# Reading an antibody interface on a helix-turn-helix protein

The starting design is an antibody Fv that sits across several helices of its target and the loop from one of them to the next. The target is a sigma factor-like helix-turn-helix DNA-binding protein from an unclassified Sphingomonas, possibly a single domain of it. All structures and outcomes here are predictions from models, untested by experiment.

Target sequence: MTRRAREAAELVRLAAAIDTLPMAERAVYLLGAVDGLDYPRIGFRLGLSVEEVERLTASAVLAVSRALDRDDEPQKPQE

Starting design: VH: EVQLVQSGAEVKKPGESLKISCKGSGYDVTNLNLGWVRQMPGKGLEWMGIINVDDSDTRYSPSFQGQVTISADKSITTAYLQWSSLKASDTAMYYCARLRVSEEESTLHWGQGTLVTVSS VL: DIVMTQTPLSSPVTLGQPASISCRSSQSDRLLLLRLSTYWLQQRPGQPPRLLIYEASKRASGVPDRFSGSGAGTDFTLKISRVEAEDVGVYYCMQSSEEPATFGGGTKVEIK

Backbone model:
Amino acid sequence: MTRRAREAAELVRLAAAIDTLPMAERAVYLLGAVDGLDYPRIGFRLGLSVEEVERLTASAVLAVSRALDRDDEPQKPQE
Amino acid sequence: EVQLVQSGAEVKKPGESLKISCKGSGYDVTNLNLGWVRQMPGKGLEWMGIINVDDSDTRYSPSFQGQVTISADKSITTAYLQWSSLKASDTAMYYCARLRVSEEESTLHWGQGTLVTVSS
Amino acid sequence: DIVMTQTPLSSPVTLGQPASISCRSSQSDRLLLLRLSTYWLQQRPGQPPRLLIYEASKRASGVPDRFSGSGAGTDFTLKISRVEAEDVGVYYCMQSSEEPATFGGGTKVEIK
């Protein structure tokens, strides 16, 4: 119960952080980090070069990390 | 801005081969992913397949696998849709299209269409 | 394959009145990716399709603000607040969240 509740809260915070990303970073992050696609497949899906995917991935990971650090207080995702 | 220019309309007989083209031009044509879409007369849109023009990586809709060949020529930023033996049921409008997701917006550009008419 | 179910099939509308078009996706998971990868297209008579809405609700460049999109879960809606003569045509929803990309069956908007 307590472990399940903590995992659910962390997923909610992650979803909220992902929602703060610009569209391309959000799409790249979801395809890579959640769906497990490699960079060439992400690029093919989104019409981006591997280099663009690499840059957007790095930017997305950094932005998510910063959003989670700034939100030390629990927050609910916007819906 | 990317522009997609397709080859002209075709009138063919059943059994003939055909290759139609879609050329990308304009700003930012690198890593050009081009999809082919069929629209039969009076019908909706059907995705046929997609190719990365730079490396010729190609994916087909299951309904079109083995029915057509999609290819590219990187040197002139052009994708092709090809039939080895046309059928009357291949009569349709064929579009190429490019989806690109960027930081500010998504764009979906369409060629002008190539009408293919196959009749005896 | 993901099925995009579009209603109505035909929407005859009096000039200046609103129109509403619905699209439902058969996708049941990754609903954030579905929203990001949901599009509305307009095809005027004799013309290629044109992007109206991306990311379910964002207007493409040059699209009038009488067009709006919304979505919740797997249900998406295109609205035209006041239909004009140039809005005659067929409207399609499209998803690119899973391969192959798929289109709704289309909704014909016409002036009655």

Numbering runs sequentially along each chain and follows no antibody scheme. Binder residues always carry VH or VL, and residues without a chain label belong to the target.

CDR-H1 and CDR-H2 gather around target F44, while CDR-H3 hydrogen-bonds to the backbone of L46 and G47. VL lies against M23 and L31 and forms salt bridges with R26, D35, R41 and R45. Each step makes one or more swaps in the incumbent, the best design so far, and is compared with it.

## Step 1: VH R100N, VL R30H and VL L32N

VH R100 hydrogen-bonds to the G47 backbone and forms a salt bridge with E52. In CDR-L1, VL R30 pairs with D35, and VL L32 grazes D19 and L30.

The triple variant's engagement with the target likely fades, so the incumbent stays. No reliable structure emerges. Losing the charge pairs is a plausible cause, but the swaps cannot be judged separately.

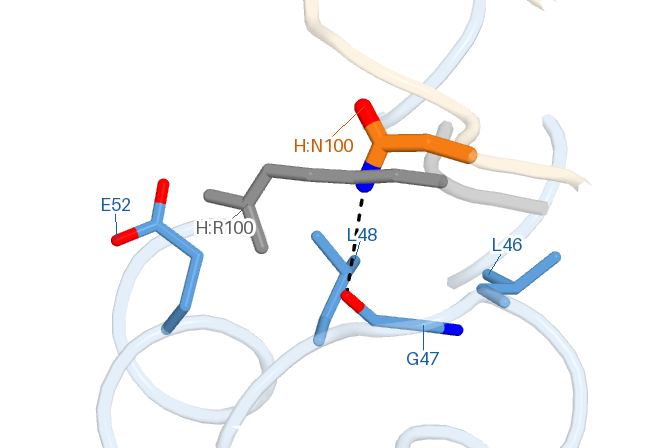
VH R100N beside target L46, G47, L48 and E52, with the old side chain gray, the new one orange and target residues blue. The close-ups each come from a single predicted structure, whose polar contacts are dashed; the text counts only contacts that most of the models share.

## Step 2: VH R59G

VH R59, in CDR-H2, rests against F44 and R41, despite sharing the latter's positive charge.

The glycine variant's predicted interaction loses strength against the incumbent, and its placement is uncertain. Glycine removes the repulsion but also the packing, which may matter more.

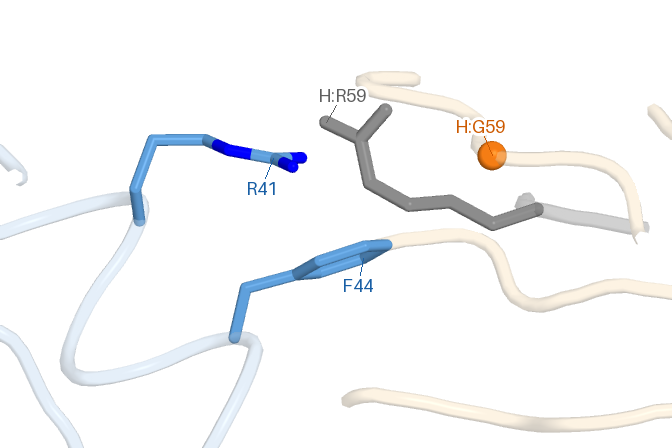
VH R59G with target R41 and F44.

## Step 3: VH N33Q

In CDR-H1, VH N33 hydrogen-bonds to the G43 backbone and leans on F44.

Glutamine is predicted to make the Fv a poorer binder. The model settles on no clear pose, so we can only suspect that the extra methylene puts the amide out of register.

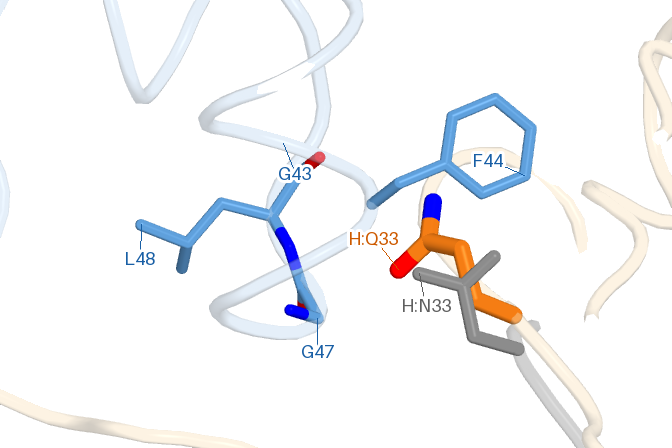
VH N33Q with target G43, F44, G47 and L48.

## Step 4: VH I51V

VH I51, in CDR-H2, only brushes F44.

What valine does is reduce predicted binding. There is no dependable structure, and so faint a contact does not explain the loss. Isoleucine may help support the loop.

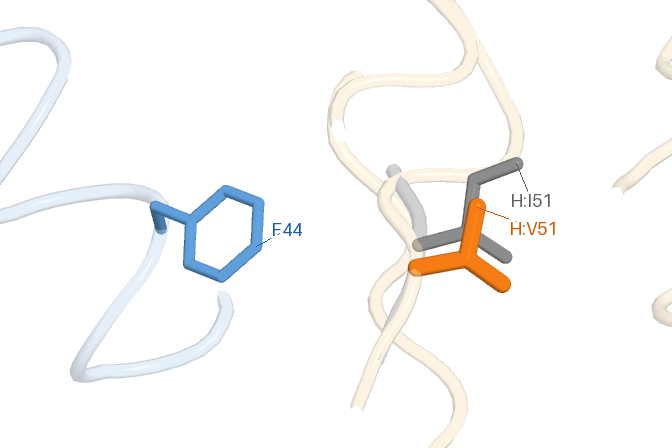
VH I51V with target F44.

## Step 5: VH N33Y, VL E55F and VL S97A

VH N33 contacts G43 and F44. VL E55, in CDR-L2, touches M23 and pairs with R26, while VL S97, in CDR-L3, hydrogen-bonds to R45 through its own backbone.

In silico, affinity improves greatly, and all three swaps enter the incumbent. VH Y33 spreads over G43, F44, G47 and L48 and hydrogen-bonds to the L48 backbone. VL F55 keeps M23 but gives up the salt bridge, VL A97 retains the backbone bond, and framework residue VL Y54 leaves M23.

Tyrosine is a tempting explanation, since glycines expose backbone on which a ring can lie, but its contribution is not isolated.

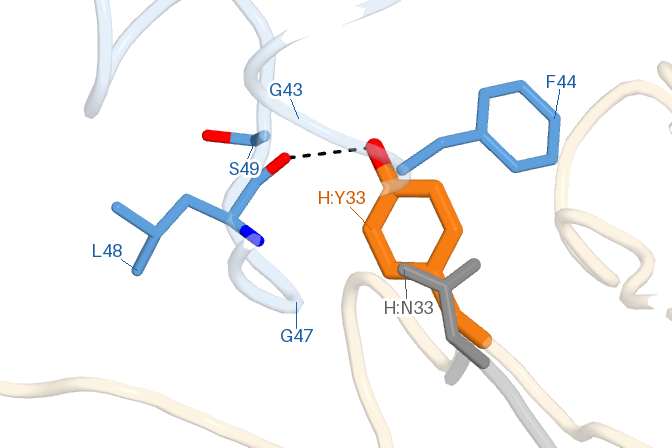
VH N33Y with target G43, F44, G47, L48 and S49.

## Step 6: VH R100F

VH R100 links CDR-H3 to the G47 backbone and to E52.

The modelled effect of phenylalanine on binding is strongly detrimental, and no trustworthy pose results. The ring can supply neither the side-chain hydrogen bond nor the charge. Together with step 1, this suggests that the site needs arginine's long, positive side chain.

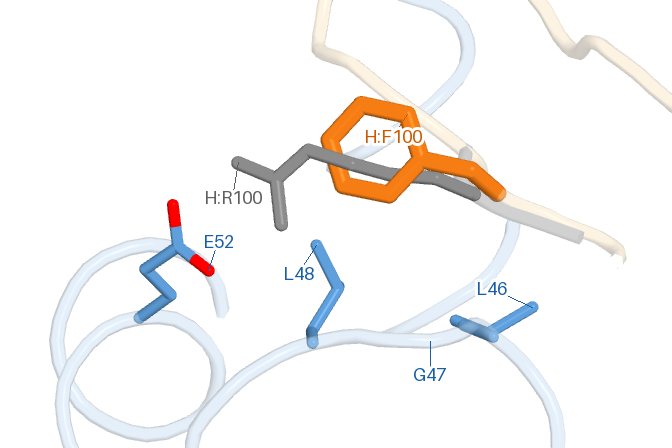
VH R100F with target L46, G47, L48 and E52.

## Step 7: VL E99T

VL E99, in CDR-L3, forms a salt bridge with R41 and lies against R45.

With threonine, predicted engagement fades sharply. The new residue hydrogen-bonds to R45, but the salt bridge goes, as does the packing of VH R59 against R41. A neutral hydroxyl is probably a poor substitute for an acid among so many arginines.

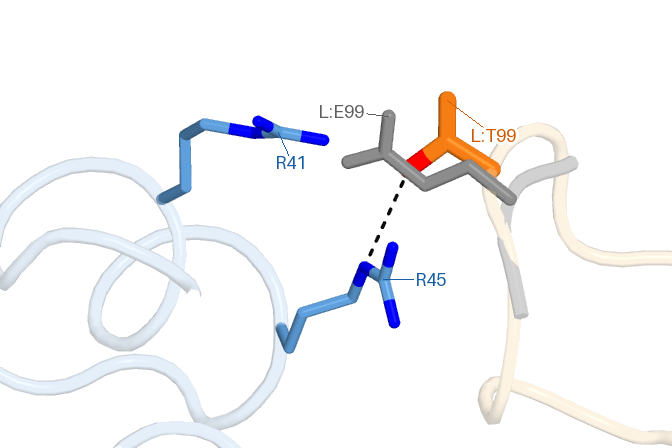
VL E99T with target R41 and R45.

## Step 8: VH L99E

VH L99, in CDR-H3, makes only glancing contact with R45, L46 and G47.

The glutamate variant's computed interaction loses a great deal of strength, and its geometry is unresolved. The old contacts hardly account for this. Perhaps leucine fills a sheltered space where a charge is costly.

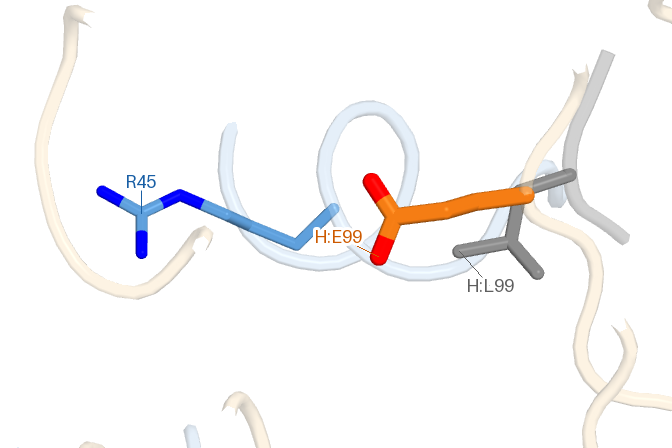
VH L99E with target R45.

## Step 9: VH S106A

VH S106, further along CDR-H3, has no persistent contact with the target.

Alanine is predicted to make the Fv a better binder, and it is carried forward. It has no persistent contact either, so the contacts leave the gain unexplained. An effect on loop shape is possible.

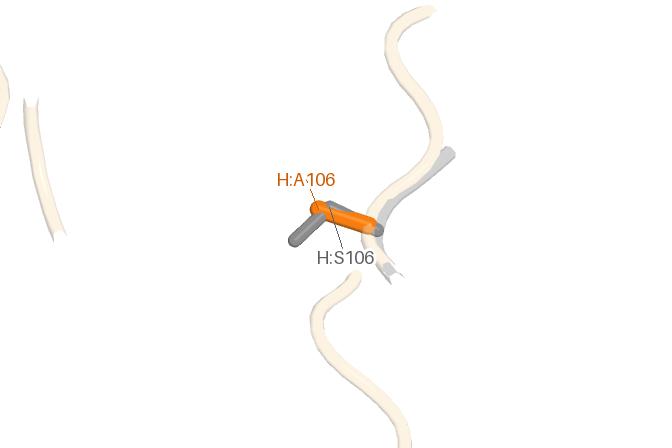
VH S106A, with no target residue near enough to draw.

## Step 10: VH E103L

VH E103, in CDR-H3, makes backbone-to-backbone hydrogen bonds with M23 and A24. Its carboxylate pairs with R55 but also lies near E25.

Leucine reduces predicted binding. It touches P22 and keeps the M23 bond, but the A24 bond and the salt bridge disappear, and VL L36 leaves A27. In this background, those losses seem to outweigh any relief from E25.

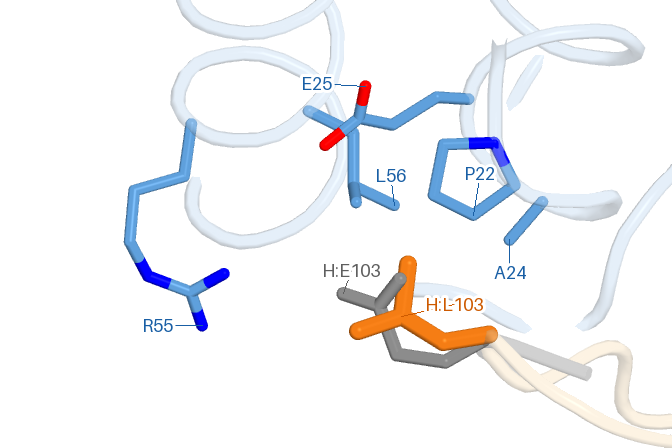
VH E103L with target P22, A24, E25, R55 and L56.

## Step 11: VH V101M

VH V101, in CDR-H3, nestles against A24 and L46, and its backbone hydrogen-bonds to that of L46.

In silico, affinity declines relative to the incumbent. Methionine keeps these contacts and reaches A27, while VL L32 loses its packing against L30. The longer side chain may shift the fit elsewhere, so an added contact need not be a gain.

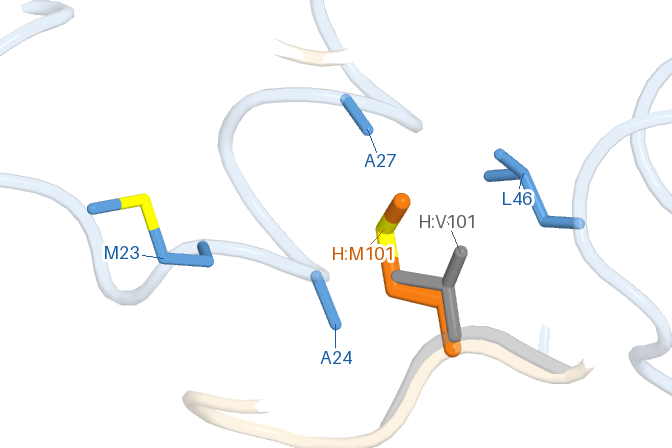
VH V101M with target M23, A24, A27 and L46.

## Step 12: VL F55E

VL F55 rests on M23, and this swap returns it to the starting glutamate.

The predicted effect on binding is favorable, and the variant becomes the incumbent. The R26 salt bridge returns in place of the ring's packing. VH V101 and VH A106 now touch M23, and VH S102 takes over the A24 backbone bond from VH E103, although VL E99 loses a salt bridge with R45.

Charge pairing appears to suit this position, and step 5 probably gained despite its phenylalanine.

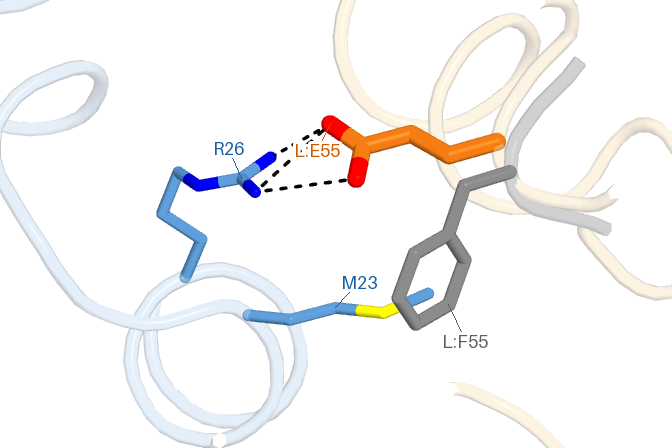
VL F55E with target M23 and R26.

## Step 13: VH R59E, VH V101E and VL R30K

VH R59 lies against R41 and F44, VH V101 touches M23 and L46, and VL R30 pairs with D35.

This variant's engagement likely fades by a wide margin. VH E59 pairs with R41 and keeps F44, and VH E101 retains valine's contacts, but VL K30 scarcely reaches D35. CDR-H3 loses its backbone bonds to M23 and A24, and VH A106 leaves M23. Meanwhile VL L32 meets I18, and VL R35 pairs with D19 while approaching the like-charged R26.

A carboxylate between hydrophobic residues and a weakened link to D35 are both plausible costs, though neither is isolated.

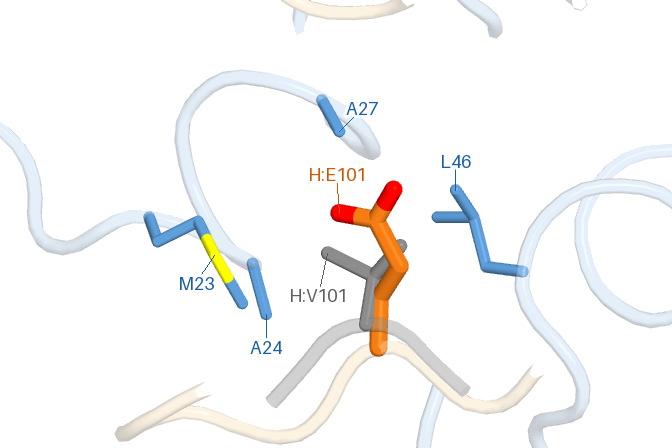
VH V101E with target M23, A24, A27 and L46.

## Step 14: VL S37L

VL S37, in CDR-L1, makes no lasting contact with the target.

The leucine variant's modelled interaction gains strength, and it becomes the incumbent. VL L37 reaches L46, while VH R100 adds packing against L48 and VL L36 against M23. Leucine probably fills a hydrophobic gap that serine leaves open.

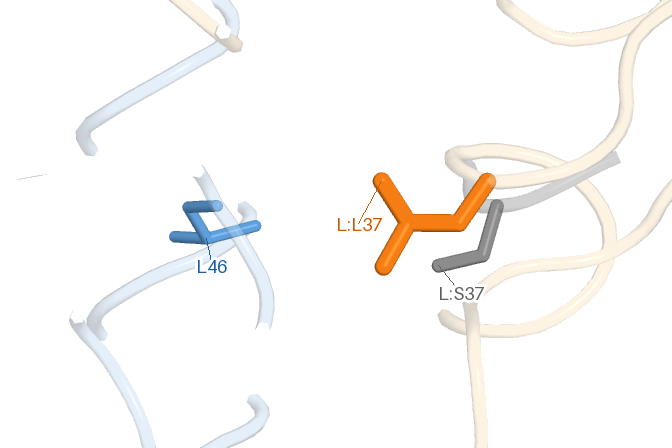
VL S37L with target L46.

## Step 15: VH S102D

VH S102, in CDR-H3, bonds to A24 backbone to backbone.

Aspartate gives a binder predicted to be about equivalent, so the incumbent stays. The bond persists, and VL R30 adds packing against D35. A main-chain contact presumably depends little on which of these side chains is present.

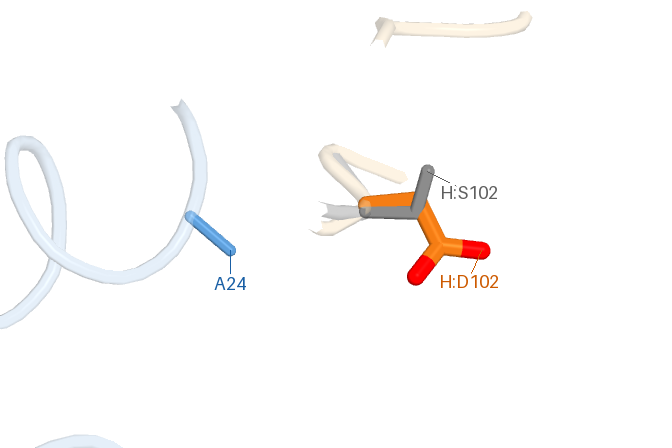
VH S102D with target A24.

## Step 16: VH S102N, VH E103L and VH A106S

VH S102 bonds to the A24 backbone, and VH A106 touches M23. VH E103 bonds to the M23 backbone, lies against P22 and L56, and pairs with R55 near E25.

Together, the swaps leave predicted binding about as it was, and none is kept. VH N102 only skims M23 and A24, and VH S106 only skims M23. VH L103 retains P22 and the M23 bond but loses L56 and R55.

Steps 9 and 10 would suggest a loss, and the contacts do not explain its absence. A swap's effect may depend on its neighbors.

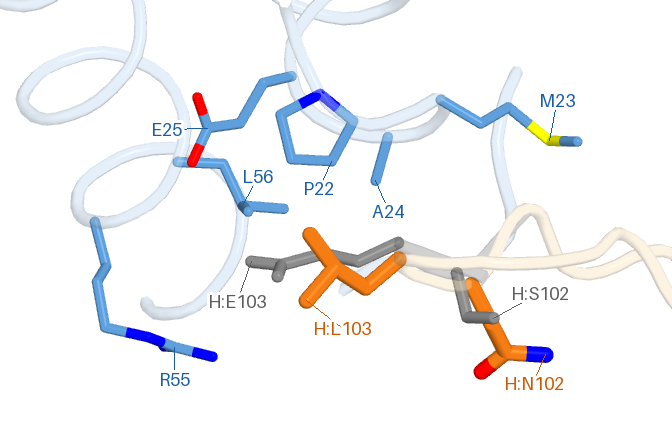
VH E103L and VH S102N with target P22, M23, A24, E25, R55 and L56.

## Step 17: VH V101D

VH V101 sits against M23 and L46 and bonds to the L46 backbone.

In silico, affinity declines with aspartate. The direct contacts survive, but CDR-H3 loses its backbone bonds to M23 and A24, VH R100 leaves L48, and VL R35 nears R26. With methionine also unfavorable, and glutamate part of an unfavorable set, the site seems to prefer a compact, nonpolar residue.

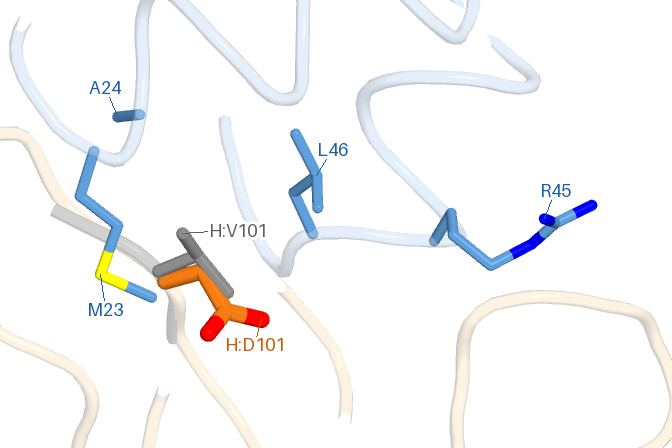
VH V101D with target M23, A24, R45 and L46.

## Step 18: VL E55D

VL E55 forms a salt bridge with R26.

The predicted effect of aspartate on binding is about neutral, and the incumbent stays. The shorter acid still reaches R26, suggesting that charge matters more than length here.

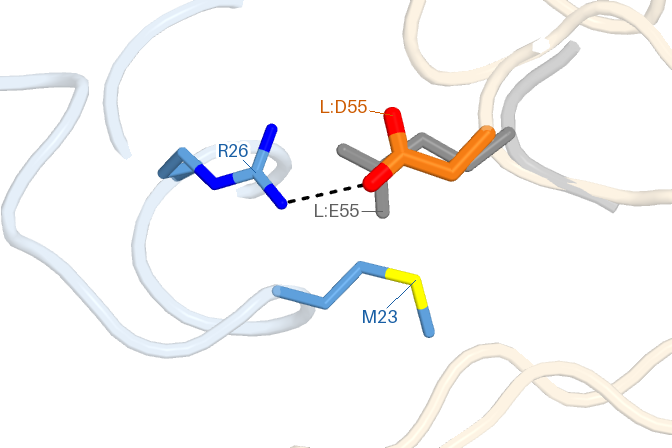
VL E55D with target M23 and R26.

## The best design and what the target wants

The best design is that of step 14, predicted to bind far better than the start. It carries VH N33Y, VH S106A, VL S37L and VL S97A, and its interface is modelled with confidence.

Final design: VH: EVQLVQSGAEVKKPGESLKISCKGSGYDVTNLYLGWVRQMPGKGLEWMGIINVDDSDTRYSPSFQGQVTISADKSITTAYLQWSSLKASDTAMYYCARLRVSEEEATLHWGQGTLVTVSS VL: DIVMTQTPLSSPVTLGQPASISCRSSQSDRLLLLRLLTYWLQQRPGQPPRLLIYEASKRASGVPDRFSGSGAGTDFTLKISRVEAEDVGVYYCMQSAEEPATFGGGTKVEIK

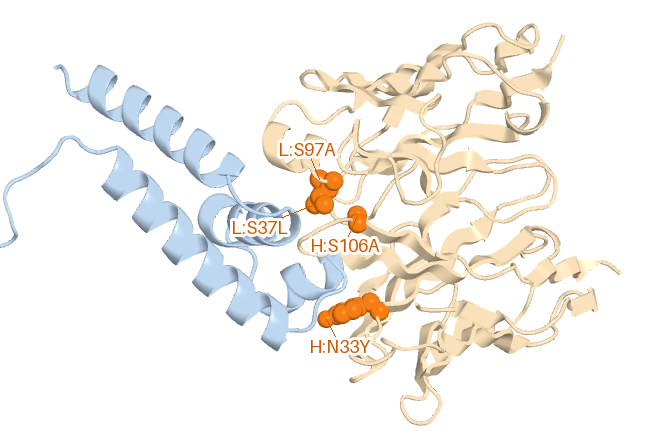
The whole final complex, with the target pale blue, the binder pale orange and side chains that differ from the start as orange spheres.

The predictions favor a binder that covers the target from G43 to L48. Tyrosine at VH 33 fits this surface, though it is tested only alongside VL A97, and VH I50, VH N52, VH D57 and VH R59 surround F44. Around M23 and L46, they favor nonpolar side chains of suitable size: valine at VH 101, leucine at VL 37 and, less clearly, alanine at VH 106.

Around that core, they favor complementary charges: arginine at VH 100 for E52, either acid at VL 55 for R26, and possibly arginine at VL 30 for D35. Glutamate is preferred to threonine at VL 99, although the final model shows it only resting against R45. VH 102 tolerates aspartate, and the case for glutamate at VH 103 depends on context.

The predictions argue against acids at VH 99 or VH 101, methionine at VH 101, glutamine at VH 33, and phenylalanine at VH 100 or VL 55. They also discourage trimming VH I51 to valine or VH R59 to glycine, even though one hardly meets the target and the other sits beside a like charge.